Designing a minibinder for the IPT/TIG domain of Plexin-2

The binder covers a surface made mostly of beta strands, where exposed aromatic rings lie among small polar side chains and a few charges. This surface belongs to the IPT/TIG domain of Plexin-2 from Caenorhabditis briggsae, and a 92-residue minibinder lies against it with its second and third helices.

Target sequence: VSIFSAYPLYGPISGGTRITLYGQNLSSGSRISVTVGGLPCPIERINSSTVLTCLTPSGSSIGKSAKVVVHVDHSQIQLDQPFEYR

Starting binder sequence: HNSIKISKKQYKKLKKIFKKVFKKQLKILKKLEGLEKFADLVDHAKNIAEDGIKQLDAAESSEEFGPKYKDFKNMVISITRIIKFILKEIAQ

In silico complex, binder last:
Amino acid sequence: VSIFSAYPLYGPISGGTRITLYGQNLSSGSRISVTVGGLPCPIERINSSTVLTCLTPSGSSIGKSAKVVVHVDHSQIQLDQPFEYR
Amino acid sequence: HNSIKISKKQYKKLKKIFKKVFKKQLKILKKLEGLEKFADLVDHAKNIAEDGIKQLDAAESSEEFGPKYKDFKNMVISITRIIKFILKEIAQ
């Protein structure tokens, strides 16, 4: 499993932005979860082996810039580009 | 953090460049539409490019464009990564 990008990389401080993560082997049976700024980004859908979506949490306790981390079983993939709360 | 001061002259040039890039990316993505395995990726990349053009058209001043410069750059990068991934996969 790998993740190489996400879009959009910005959203309101109140949260609820649907972000789409792009990768490969997302539906391989591994446990996958996403965090934004250390808080859960609940997965809405795993659309295919290459696309999943999650809903951003409220950013009020996180701040302006939030790390996006994908957790696959016991490993972590941190995206290069942070999510910006606006 | 990445709000770049952009002159009125630079703003118009950069807007044209981004719009041209998004349109070129859409042309490529249209050629990739028949690939069932990558349909979701192609669809998402097209949505990003279309949103980019929409936001460029809506930015009517350097003051509106400047804060979004990083967003446009990130859109171009995301689309490029998707296109490169698909092309690499079909070349193998």

Every structure and outcome here reflects a computed view of the interface, and none comes from the lab. Each round mutates the current lead, initially the starting binder, and is compared with it.

Round 1. The mutations are I48→W in helix 2 and F85→I in helix 3. Binder I48 rests against target Y7, and F85 against target F4 and Q24. Carrying both, the binder is probably weaker than the current lead. It cannot be placed reliably, so its contacts are unknown. Tryptophan may crowd Y7, or isoleucine may cover F4 less well than a ring.

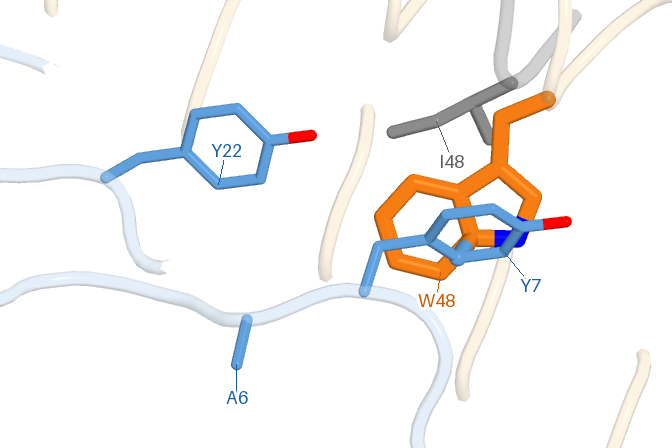
I48→W near target A6, Y7 and Y22, with the old side chain gray, the new one orange and target residues blue. Throughout, dashed lines are the polar contacts of just the one model drawn; the discussion ignores those that don't recur across predictions.

Round 2. R81→I and I82→K alter neighbors in helix 3. Binder R81 hydrogen-bonds to the backbone of target F4 and forms a salt bridge with target D80, while I82 touches target Y22. The pair is expected to weaken binding, and no dependable pose emerges. Swapping charged and hydrophobic positions plausibly leaves both mismatched.

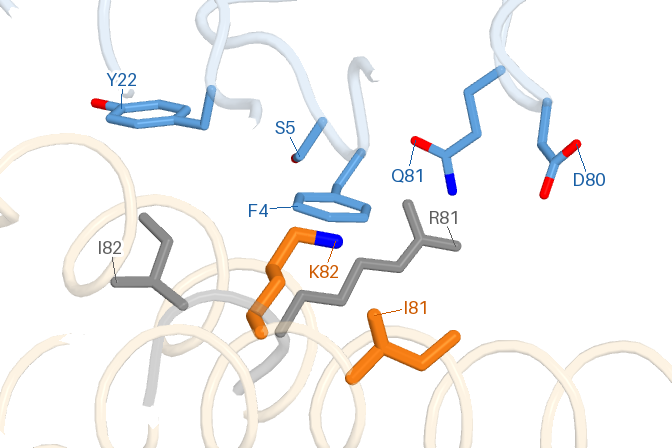
R81→I and I82→K near target F4, S5, Y22, D80 and Q81.

Round 3. M75→Q replaces a helix 3 methionine lying against target Y7, and R81→W replaces the partner of target D80. The result is likely a poorer binder than the current lead. Its position is uncertain, but glutamine offers Y7 a less hydrophobic surface, and tryptophan cannot form a salt bridge.

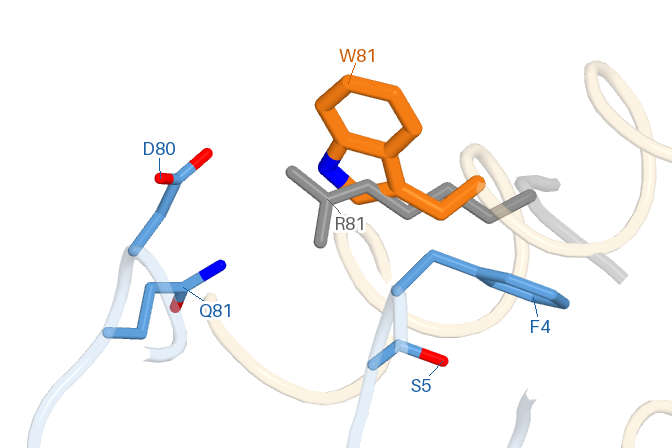
R81→W near target F4, S5, D80 and Q81.

Round 4. Here D51→W in helix 2 and K70→D in helix 3 are examined. Binder D51 hydrogen-bonds to target Y7, and K70 pairs with target E84. Predicted binding is diminished. Without a trustworthy pose, tryptophan's bulk and repulsion between the new aspartate and E84 are only possibilities.

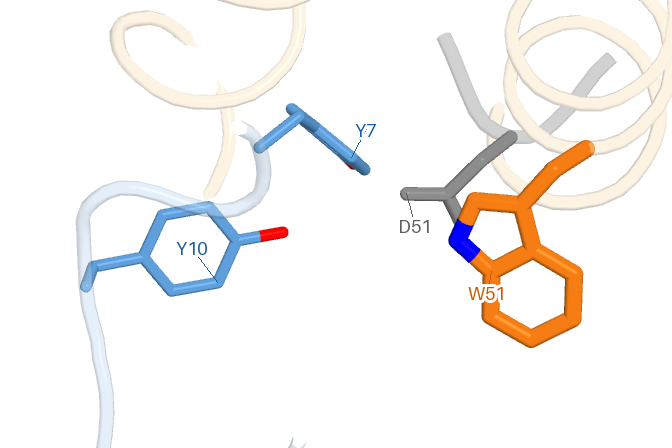
D51→W near target Y7 and Y10.

Round 5. D71→P accompanies R81→Y, both in helix 3. Binder D71 touches target Y10 and pairs with target R86, while R81 engages target F4 and D80. The mutant's modelled binding is reduced, and its placement is unresolved. Proline tends to disrupt helices, and neither new side chain can keep a salt bridge.

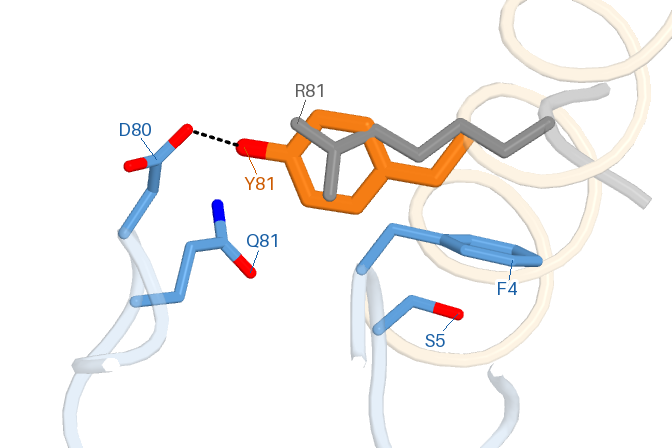
R81→Y near target F4, S5, D80 and Q81.

Round 6. D51→F and M75→L change the binder's hydrogen bond to target Y7 and a hydrophobic contact with the same ring. Once they are made, the computed interaction is undermined. No convincing pose results. Both replacements are hydrophobic, so shape may matter more here than greasiness alone.

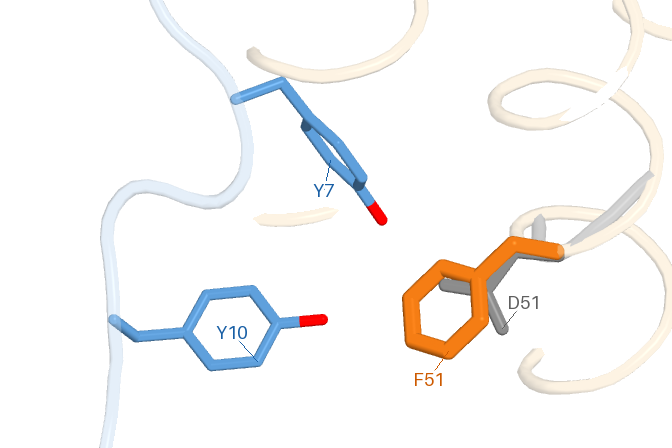
D51→F near target Y7 and Y10, with the variant laid onto the earlier design's pose.

Round 7. M75→W and F85→N replace the binder residues that meet target Y7 and target F4 and Q24, respectively. With these, the binder is probably weaker than the current lead. The complex is too uncertain to read, though tryptophan may be oversized and asparagine too small and polar to cover F4.

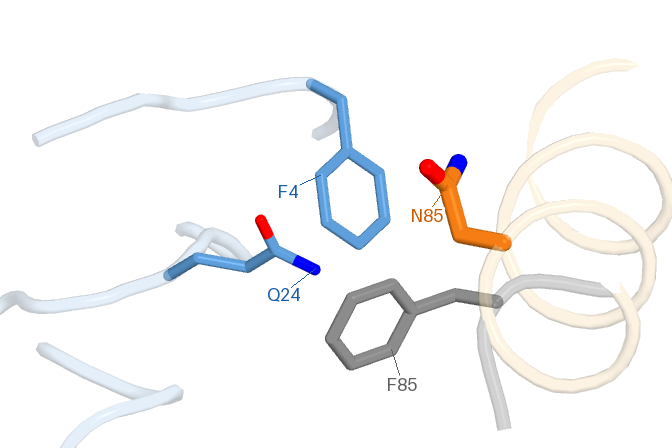
F85→N near target F4 and Q24.

Round 8. D40→M changes a helix 2 residue that hydrogen-bonds to target S48 and touches target V51, while D71→Q neutralizes the partner of target R86. Together they are expected to weaken binding. The new contacts cannot be established, but methionine is a poor hydrogen-bond partner for serine.

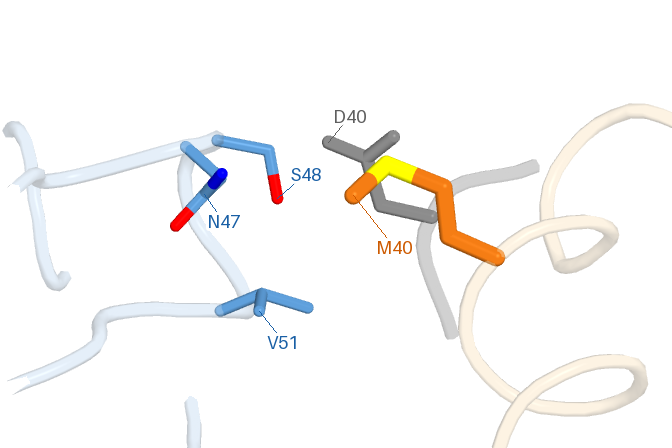
D40→M near target N47, S48 and V51.

Round 9. D40→S shortens the side chain reaching target S48, and I82→L reshapes the one touching target Y22. This is likely a poorer binder than the current lead, with no settled pose. Serine may fall short of S48, or leucine's different branching may fit Y22 less well.

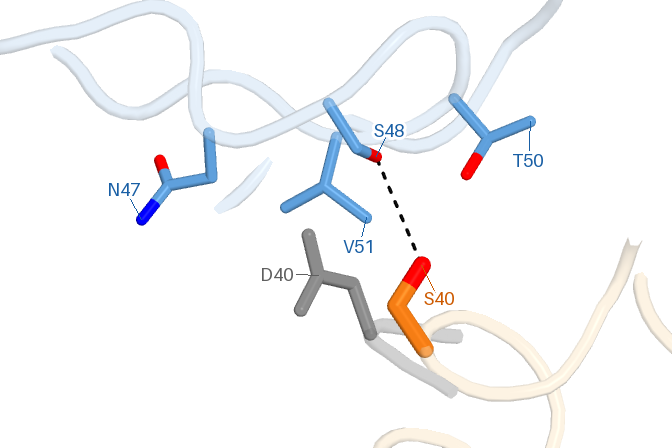
D40→S near target N47, S48, T50 and V51.

Round 10. Here R81→E and F85→L are examined, at the binder positions flanking target F4. R81 also pairs with target D80, and F85 touches target Q24. Predicted binding is diminished, and the docking is unreliable. Glutamate could repel D80, while leucine lacks phenylalanine's flat face.

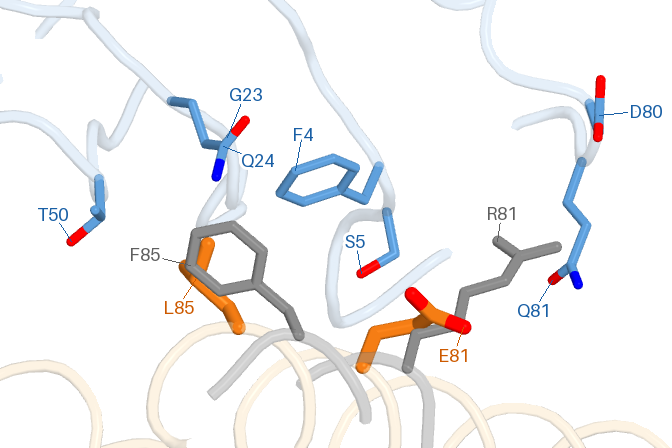
F85→L and R81→E near target F4, S5, G23, Q24, T50, D80 and Q81.

Round 11. D40→G removes the side chain bonded to target S48, and F85→I removes the ring against target F4 and Q24. The mutant's modelled binding falls, with its position undetermined. Glycine may also loosen helix 2. Every F85 replacement so far accompanies a predicted loss, though never on its own.

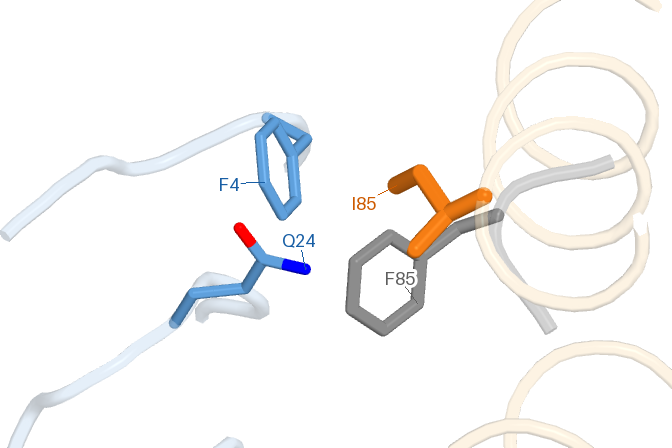
F85→I near target F4 and Q24.

Round 12. R81→K keeps a positive charge at the position facing target D80, while I82→H replaces the hydrophobic contact with target Y22. Once both are made, the computed interaction is undermined. No pose is credible enough to show why, although a polar histidine may suit Y22 poorly.

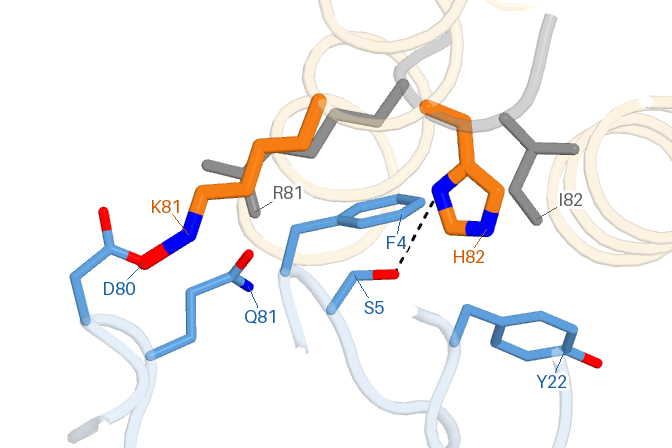
R81→K and I82→H near target F4, S5, Y22, D80 and Q81.

Round 13. I48→L alters the contact with target Y7, and D71→E lengthens the acid beside target Y10 and R86. Carrying these, the binder is probably no different in strength from the current lead. The pose shifts, leaving binder L48 grazing target S5 and E71 without a lasting partner. Binder D51 and K70 lose their bonds to target Y7 and E84. Binder H44 gains a hydrogen bond to target S5, and N74 trades its hydrogen bond with target Q81 for packing. The gains may offset the losses, and neither mutation is kept.

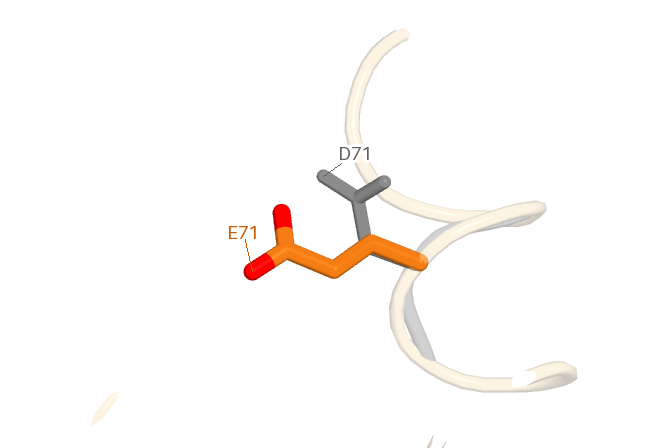
D71→E, with the old binder laid onto the new pose and no target residue close enough to be drawn.

Round 14. D40→N and R81→K make conservative changes to the partners of target S48 and D80. They are expected to leave binding about as it is, though an unreliable pose makes that doubtful. Both could in principle retain their polar bonds, and lysine's reappearance hints that I82→H contributes to the loss in round 12. The starting binder remains the current lead.

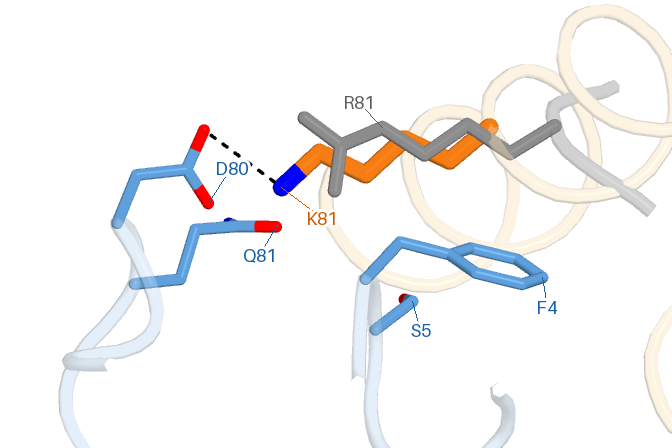
R81→K near target F4, S5, D80 and Q81.

Round 15. Q55→R in helix 2 and S78→T in helix 3 replace residues that hydrogen-bond to target Y10 and S5, respectively. The result is likely a far better binder, and it becomes the current lead. Both hydrogen bonds persist, and binder T78 also nestles against target Y22. Binder I82 gains contact with target F4, while D51 loses its bond to target Y7. Threonine's extra methyl may fill a gap, and arginine's reach may suit Y10, but their contributions cannot be separated.

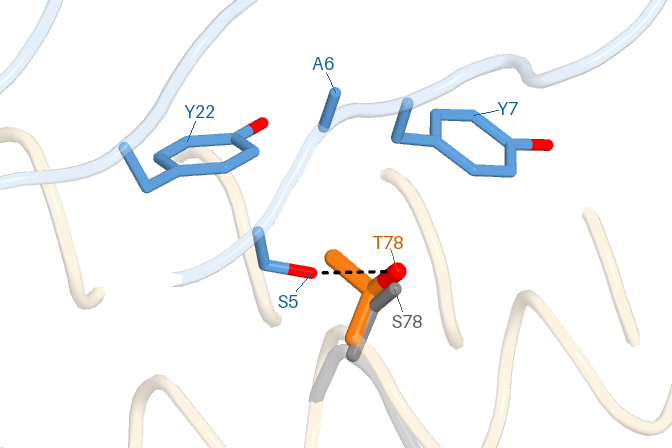
S78→T near target S5, A6, Y7 and Y22.

Round 16. Here H44→S in helix 2 and N74→Q in helix 3 are examined. In the current lead, binder H44 hydrogen-bonds to target Y22 and touches both it and target V51, while N74 hydrogen-bonds to target Q81. Predicted binding is enhanced, and both mutations are kept. Binder S44 retains the Y22 interactions. Binder Q74 leaves Q81 to lie against target Y7, L9 and Y10, hydrogen-bonding to the L9 backbone. Elsewhere, binder L41 picks up target V51, T78 picks up target Y7, and E89 bonds to target Q24, while the K70 contact with target E84 and the T78 bond to target S5 disappear. Glutamine's added length and serine's smaller size may each help the helices settle closer.

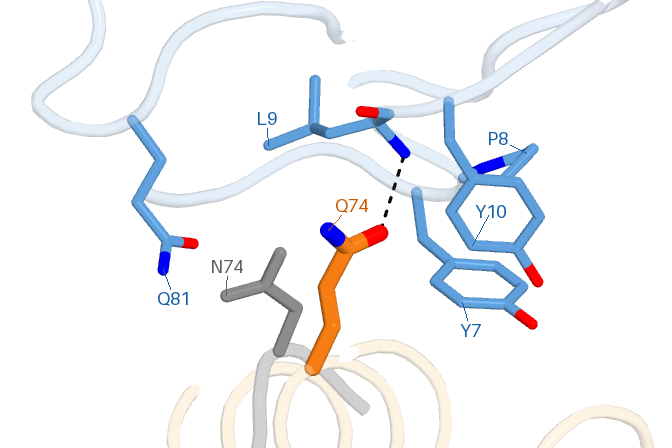
N74→Q near target Y7, P8, L9, Y10 and Q81.

The best design carries H44→S, Q55→R, N74→Q and S78→T. It is predicted to bind far better than the start, with a confidently modelled interface.

Final binder sequence: HNSIKISKKQYKKLKKIFKKVFKKQLKILKKLEGLEKFADLVDSAKNIAEDGIKRLDAAESSEEFGPKYKDFKQMVITITRIIKFILKEIAQ

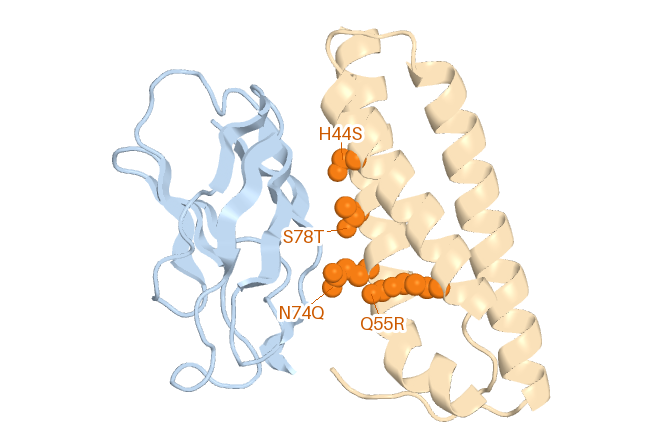
The whole final complex, with the target pale blue, the binder pale orange and side chains that differ from the start as orange spheres.

The predictions favor a binder that covers the target's aromatic rings with closely fitting side chains. Binder I48, M75 and T78 meet target Y7, binder L41, T78 and I82 meet target Y22, and binder F85 offers a ring to target F4. They also favor polar groups of suitable reach: a small serine at binder position 44 for target Y22, arginine at 55 for target Y10, and glutamine at 74 for the target L9 backbone.

Around this core, binder D40 and E89 hydrogen-bond to target S48 and Q24, and binder D71 and R81 complement the charges of target R86 and D80. The starting bonds from binder D51 and K70 appear dispensable.

Because all mutations come in pairs, single-position lessons remain inferences. With that caution, the predictions favor modest adjustments that preserve polarity, and they disfavor new bulky aromatics around target Y7, charge reversals, proline or glycine in the contacting helices, and loss of the ring at binder position 85.